The target is the GTP-binding protein Era from Salipiger.

Target sequence: MTMALATMAGAETLYVPTIHALQGDGSYRDSPLKGSEQGVSLGECQSQAKRWKAKNAQAIALAQESLGGARRDAAIEVSCEKL

Starting minibinder: SPQAEQEAANAREDRRIRRAMGRIIRRLQALRRAYAAAGGNSPVLRAIIKRQAAKLIDFMFDNPLEQQ

Here is the predicted structure of the unmutated complex.
């Protein structure tokens, strides 16, 4: 039971939609979604992540299927990362 | 107008990206069919498939499909 409340000098917690992709050496590569590097609300972050995944759905599915392994659906993930 | 010119440029770039991604996808699909046709156990083809899949992932990272 660990709940860390991270607050910045503002009233709101901001999130960055971040793409995580499995590389050939087994490590993950991270990139923030362009245009939201400064942070957005959690709801907007989740909306942006959903849209990006939808736009790339065929490519994501094919890449994950082609890599195989125990965590196919983890080959490309989008998460909302706290600033 | 500058805004219309920017939107047109973004659309052209998105079409270029989609075409390039399509070529990578089609090559990967062809490799997977060849793998299956060869019996589904060729180590050489499996390695080539994994490399092509990694290329697709890298392409998505390097060329995001976004319209502001």
């Amino acid at each position: 039971m660990t709940m860390a409340l991270a607050t910045m000098a503002g009233a709101e917690t901001l999130y960055v939609p971040t793409i995580h992709a499995l590389q050939g050496d087994g490590s993950y590569r991270d990139s923030p979604l362009k245009g939201s590097e400064q942070g957005v609300s959690l709801g907007e972050c989740q909306s942006q992540a959903k849209r990006w995944k939808a736009k790339n759905a065929q490519a994501i599915a094919l890449a994950q299927e082609s890599l195989g392994g125990a965590r196919r659906d983890a080959a490309i993930e989008v998460s909302c990362e706290k600033l | 107008s500058p805004q219309a010119e920017q939107e047109a440029a973004n659309a052209r770039e998105d079409r270029r990206i989609r075409r390039a991604m399509g070529r990578i996808i089609r090559r990967l699909q062809a490799l997977r069919r060849a793998y299956a046709a060869a019996g589904g156990n060729s180590p050489v083809l499996r390695a080539i498939i994994k490399r092509q899949a990694a290329k697709l992932i890298d392409f998505m990272f390097d060329n995001p499909l976004e319209q502001q």

All structures and binding changes described here are computed predictions, not experimental observations.

## Histidine at 49

Q: The binder's Ile49 rests against the target's Ser66. What does histidine in its place do to affinity?

A: It lowers predicted affinity sharply, so the starting design remains the parent. No reliable bound structure emerges, but a polar ring may fit poorly against this target helix.

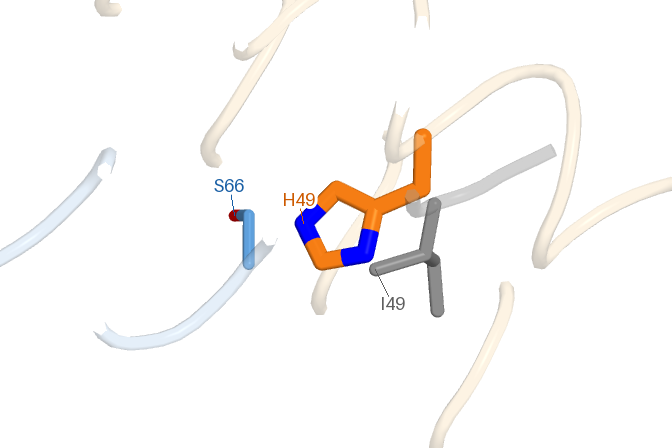
Histidine (orange) in place of Ile49 (gray), with the target's Ser66 in blue. Only one of the repeated predictions is pictured each time, with dashes for its possible hydrogen bonds; the text counts only contacts that most of the models share.

## Glutamine at 61

Q: The binder's Phe61 lies across the target's strand residues Ile19, Ala21, Arg29, Asp30 and Ser31. What should we expect from glutamine in its place?

A: Stronger predicted binding, and this candidate becomes the parent. Glutamine keeps most of the packing and hydrogen bonds to the target's Ile19 backbone, Arg29 and Ser31. Its amide probably satisfies polar groups that phenylalanine could only cover.

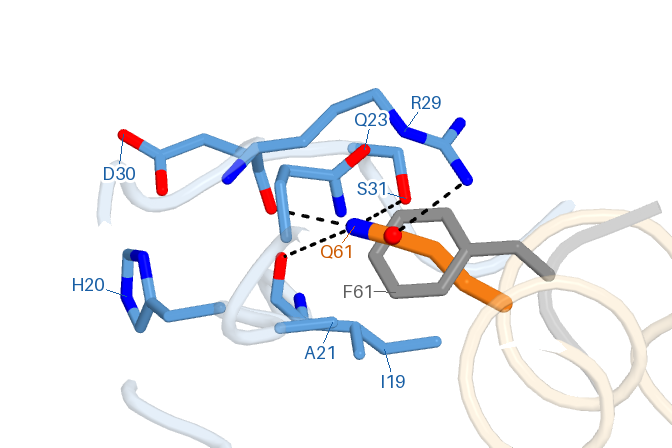
Glutamine in place of Phe61, with target Ile19, Ala21, Arg29 and Ser31.

## Tyrosine at 25

Q: In the parent, Ile25 touches the target's Leu62. Does tyrosine in its place make a weaker or stronger partner?

A: Neither, by prediction, and the parent stays. Tyrosine spreads over the target's Gln58, Ala59 and Leu62, but the binder's Gln29 loses its Leu62 contact, perhaps cancelling the gain.

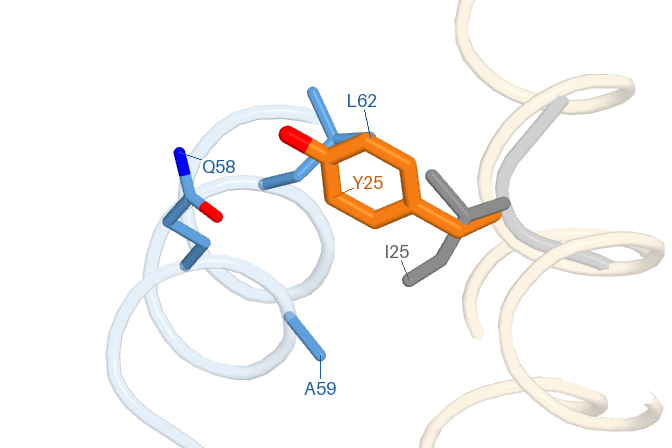
Tyrosine in place of Ile25, with target Gln58, Ala59 and Leu62.

## Positions 32, 56 and 67

Q: This candidate has proline in place of Arg32, valine in place of Leu56 and methionine in place of Gln67. On the target, the arginine meets Leu62 and Glu65, the leucine meets Ala59, and the glutamine grazes Lys55. Does it bind more tightly than the parent?

A: No, it is predicted to bind far less tightly and is dropped. Its placement is uncertain. Proline may disrupt the binder's first helix, though no substitution is tested alone.

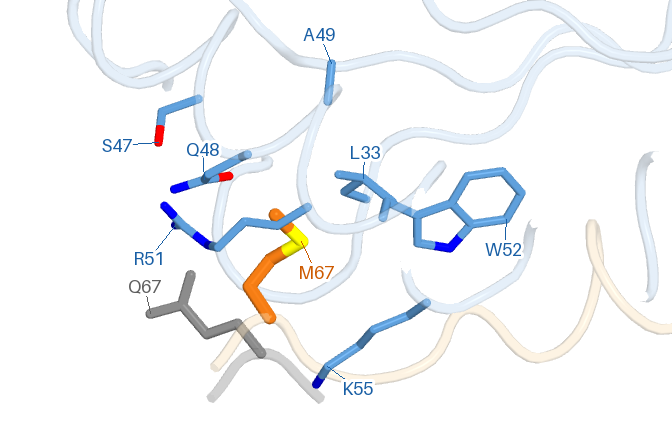
Methionine in place of Gln67, with target Gln48, Arg51, Trp52 and Lys55.

## Valine at 49

Q: Which binds more strongly: the parent, with Ile49 against the target's Ser66, or a candidate with valine in its place?

A: They look equivalent in the predictions, so isoleucine stays. Valine still reaches Ser66, suggesting that a smaller branched side chain is enough.

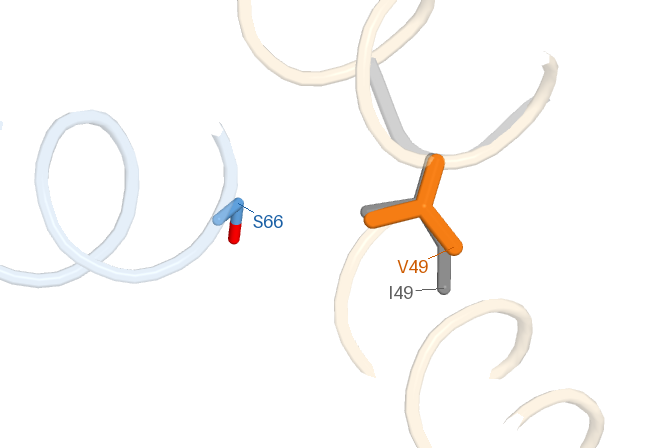
Valine in place of Ile49, beside target Ser66.

## Methionine at 14

Q: The binder's Asp14, in the first helix, has no lasting target contact. How does methionine in its place affect recognition?

A: Predicted recognition is essentially unchanged, and the parent stays. Methionine finds no steady partner either, which probably explains the result.

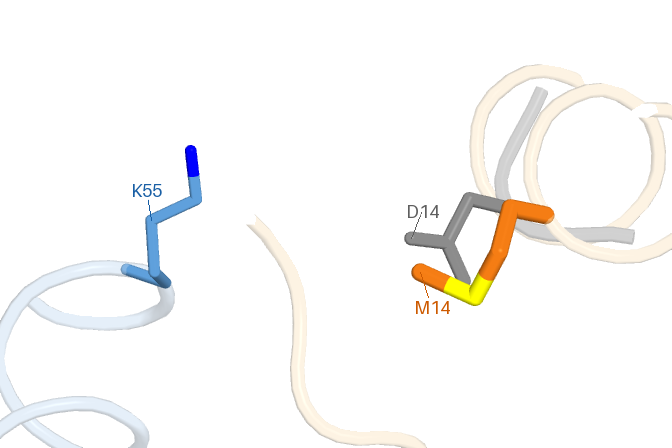
Methionine in place of Asp14, with target Lys55.

## Valine at 67

Q: Gln67, in the binder's tail, only brushes the target's Lys55. What does valine in its place do to affinity?

A: It raises predicted affinity greatly, giving a new parent. Valine nestles against the target's Gln48, Arg51 and Trp52, and its backbone hydrogen bonds to Arg51. The binder's Asp14 also gains a salt bridge to target Lys55, and its Gln68 a hydrogen bond to target Ser36. A compact hydrophobic group seems to anchor the tail.

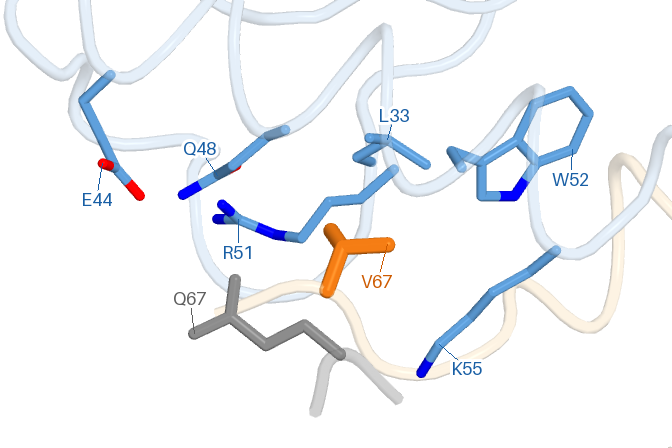
Valine in place of Gln67, with target Gln48, Arg51 and Trp52.

## Isoleucine at 28

Q: The binder's Leu28 contacts the target's Leu62 and Ser66. What might isoleucine in its place do to binding?

A: Probably nothing, the predictions say, so leucine stays. Isoleucine keeps only the Leu62 contact, while the binder's Ile25 picks up target Gln58, possibly compensating. The binder's Asp14 loses its salt bridge at no evident cost.

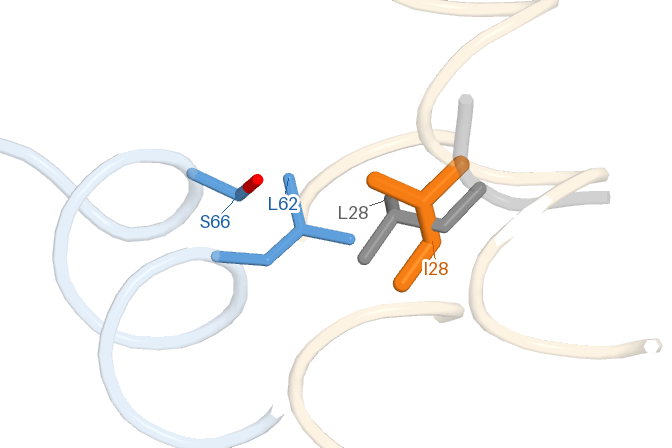
Isoleucine in place of Leu28, with target Leu62 and Ser66.

## Positions 25, 32 and 58

Q: Take leucine in place of Ile25, tyrosine in place of Arg32 and serine in place of Asp58. On the target, the isoleucine touches Ala59 and Leu62, the arginine bonds to Glu65 and Ser66, and the aspartate pairs with Arg29. Is this candidate a weaker or stronger partner?

A: Much weaker, by prediction, and it is set aside. Leucine keeps only Ala59, tyrosine hydrogen bonds to Ser66, and serine hardly reaches the target. Losing the salt bridges to Glu65 and Arg29 may matter, but the effects cannot be separated.

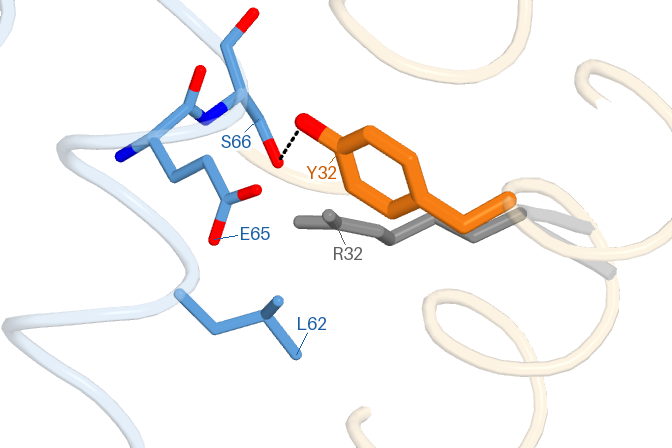
Tyrosine in place of Arg32, with target Leu62, Glu65 and Ser66.

## Tyrosine at 53

Q: Ala53, in the binder's second helix, sits against the target's Leu67. With tyrosine in its place, is binding tighter than the parent's?

A: No, modelled binding is far looser, so alanine stays. The ring meets the target's Leu62, Ala63 and Ser66, while the binder's Leu28 and Arg32 lose contacts with Ser66. The extra bulk probably crowds closely fitted helices.

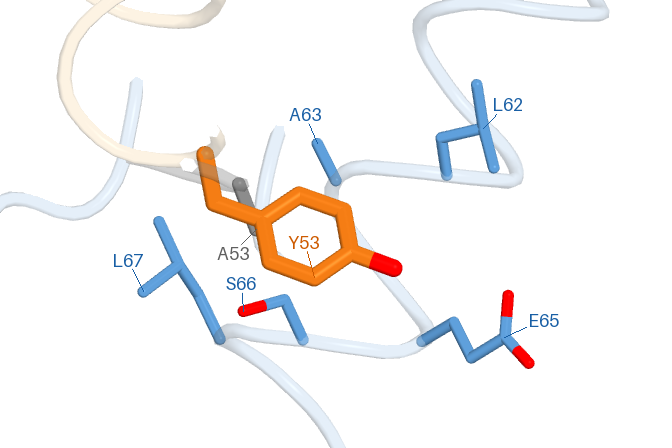
Tyrosine in place of Ala53, with target Leu62, Ala63, Ser66 and Leu67.

## Methionine at 65

Q: The parent's tail residue Leu65 leans on the target's Lys55. Which binds more strongly, the parent or a candidate with methionine there?

A: The parent is predicted to, and is kept. Methionine just skims the target's Trp52. Despite some new tail contacts, the binder's Val67 loses packing against target Gln48 and Arg51, suggesting that leucine helps position the tail.

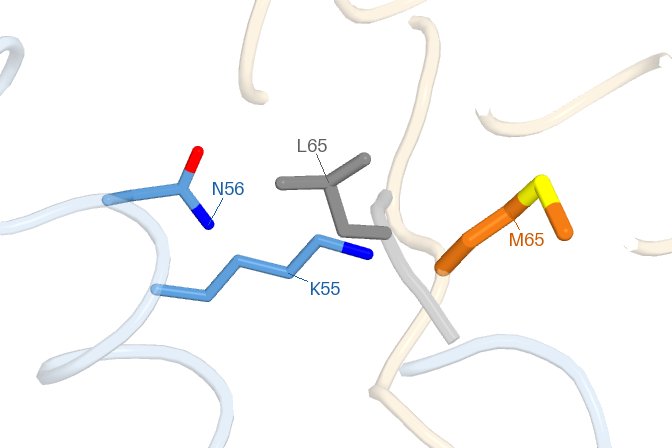
Methionine in place of Leu65, with target Lys55 and Asn56.

## Positions 21, 32 and 46

Q: Consider arginine in place of Met21, aspartate in place of Arg32 and alanine in place of Arg46. Met21 grazes target Asn56 and Ala59, Arg32 bonds to target Glu65 and Ser66, and Arg46 to the target backbone at Ser66 and Leu67. How does recognition respond?

A: Predicted recognition suffers badly, and the parent stays. The new arginine hydrogen bonds to target Lys55 and Asn56, but aspartate makes scant contact and alanine none that lasts. A negative charge near the target's Glu65 is one plausible cause, though it is not isolated here.

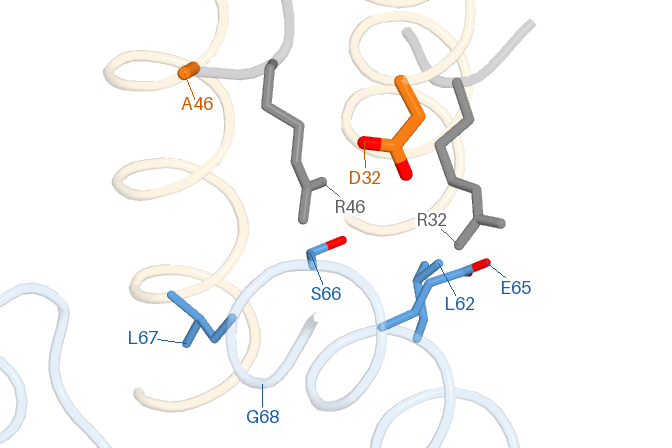
Aspartate in place of Arg32 and alanine in place of Arg46, with target Glu65, Ser66 and Leu67.

## Positions 32, 61 and 67

Q: This candidate has threonine in place of Arg32 and glutamate in place of both Gln61 and Val67. Those residues engage, respectively, the target's Glu65 and Ser66, its strands around Arg29, and its helix around Trp52. What happens to affinity?

A: Computed affinity falls steeply, and the candidate is dropped. With no dependable bound structure, contacts cannot explain why, although three separate contact sites are altered at once.

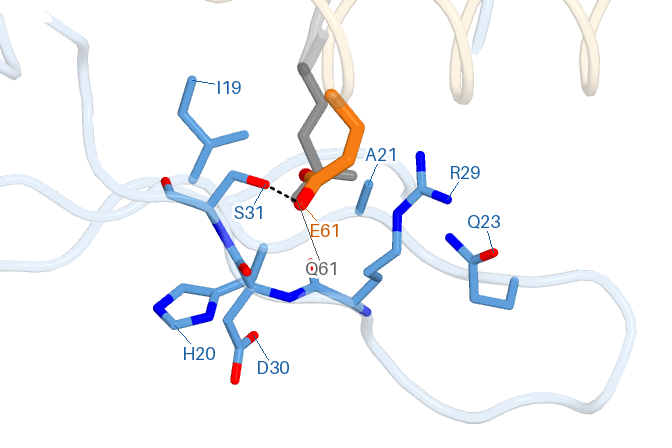
Glutamate in place of Gln61, with target Ile19, Arg29, Asp30 and Ser31.

## Tyrosine at 56

Q: The binder's Leu56 presses on the target's Ala59. What would you expect from tyrosine in its place?

A: Much weaker predicted binding, so leucine stays. The binder cannot be placed with confidence; the ring may be too large for the space between the helices.

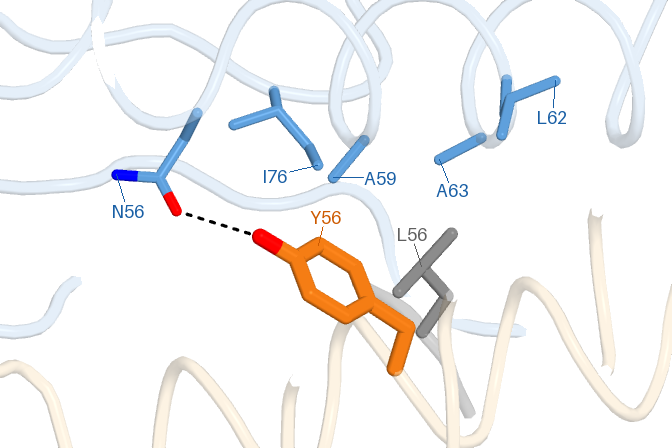
Tyrosine in place of Leu56, with target Ala59, Leu62 and Ala63.

## Positions 54, 58 and 66

Q: Take phenylalanine in place of Ala54, asparagine in place of Asp58 and histidine in place of Glu66. The alanine has no steady contact, the aspartate pairs with target Arg29, and the glutamate's backbone bonds to target Lys55. Is this a weaker or stronger partner?

A: Stronger, by prediction, and it becomes the parent. Phenylalanine covers the target's Leu22, Gln23, Gly24 and Leu67, asparagine hydrogen bonds to Gln23 and Arg29, and histidine keeps the backbone bond. The newly buried surface may help, but the credit belongs to the set.

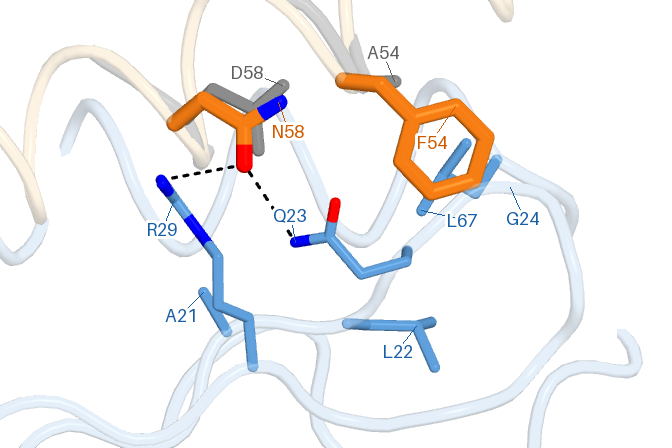
Phenylalanine in place of Ala54 and asparagine in place of Asp58, with target Leu22, Gln23, Arg29 and Leu67.

## Serine at 46

Q: The binder's Arg46 hydrogen bonds to the target backbone at Ser66 and Leu67. Does serine in its place make binding tighter?

A: No, predicted binding is about as tight, and arginine stays. Serine makes no lasting contact, so those bonds seem to add little, perhaps because water competes for them.

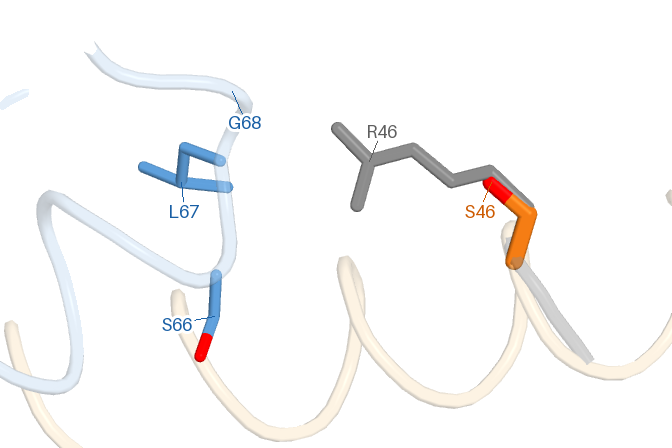
Serine in place of Arg46, with target Ser66, Leu67 and Gly68.

## Aspartate at 65

Q: Which binds more strongly: the parent, with Leu65 against the target's Lys55, or a candidate with aspartate in its place?

A: The parent, according to the predictions, so it is retained. Aspartate forms a salt bridge with Lys55, but the binder's His66 loses its backbone bond to that lysine, and its Pro64 leaves target Trp52. As with methionine, the tail seems to sit less well without leucine.

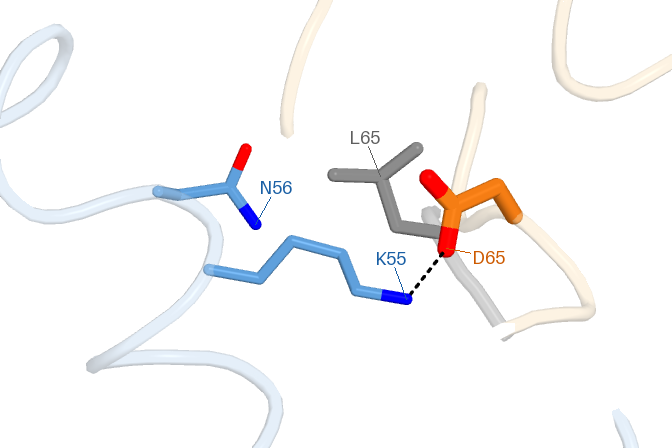
Aspartate in place of Leu65, with target Lys55 and Asn56.

## What this target wants

The best design carries Phe54, Asn58, Gln61, His66 and Val67. It is predicted to bind far more strongly than the start, through a confidently modelled interface.

Its sequence: SPQAEQEAANAREDRRIRRAMGRIIRRLQALRRAYAAAGGNSPVLRAIIKRQAFKLINFMQDNPLHVQ

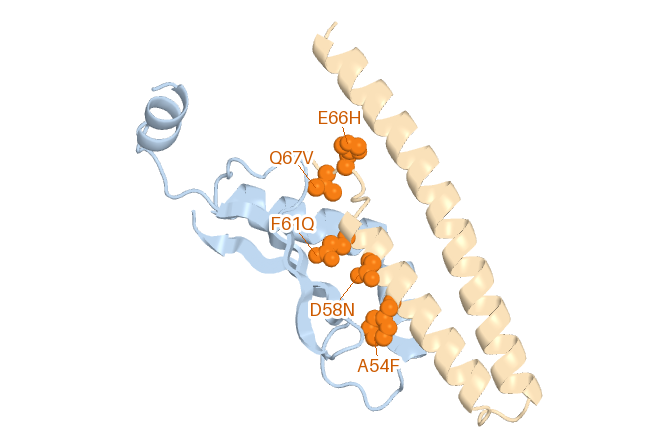
The final complex, with the target pale blue, the binder pale orange and side chains that differ from the start as orange spheres.

The predictions most clearly favor two features of the binder: glutamine at 61, to hydrogen bond with the target's strands, and compact, hydrophobic valine at 67, against target Arg51 and Trp52. Nearby, leucine at binder position 65 beats both methionine and aspartate. Phenylalanine at 54, asparagine at 58 and histidine at 66 are favored as a group.

Facing the target helix from Ala59 to Leu67, they favor modest aliphatic side chains on the binder: isoleucine or valine at 49, alanine at 53 and leucine at 56. The rings tried at these positions are best avoided. The binder's Arg32, paired with target Glu65, looks worth keeping, although every candidate lacking it also carries other substitutions. Binder positions 14, 25, 28 and 46 each tolerate the single substitution tried. An added contact or salt bridge does not guarantee better predicted binding, especially when neighboring contacts are lost in exchange.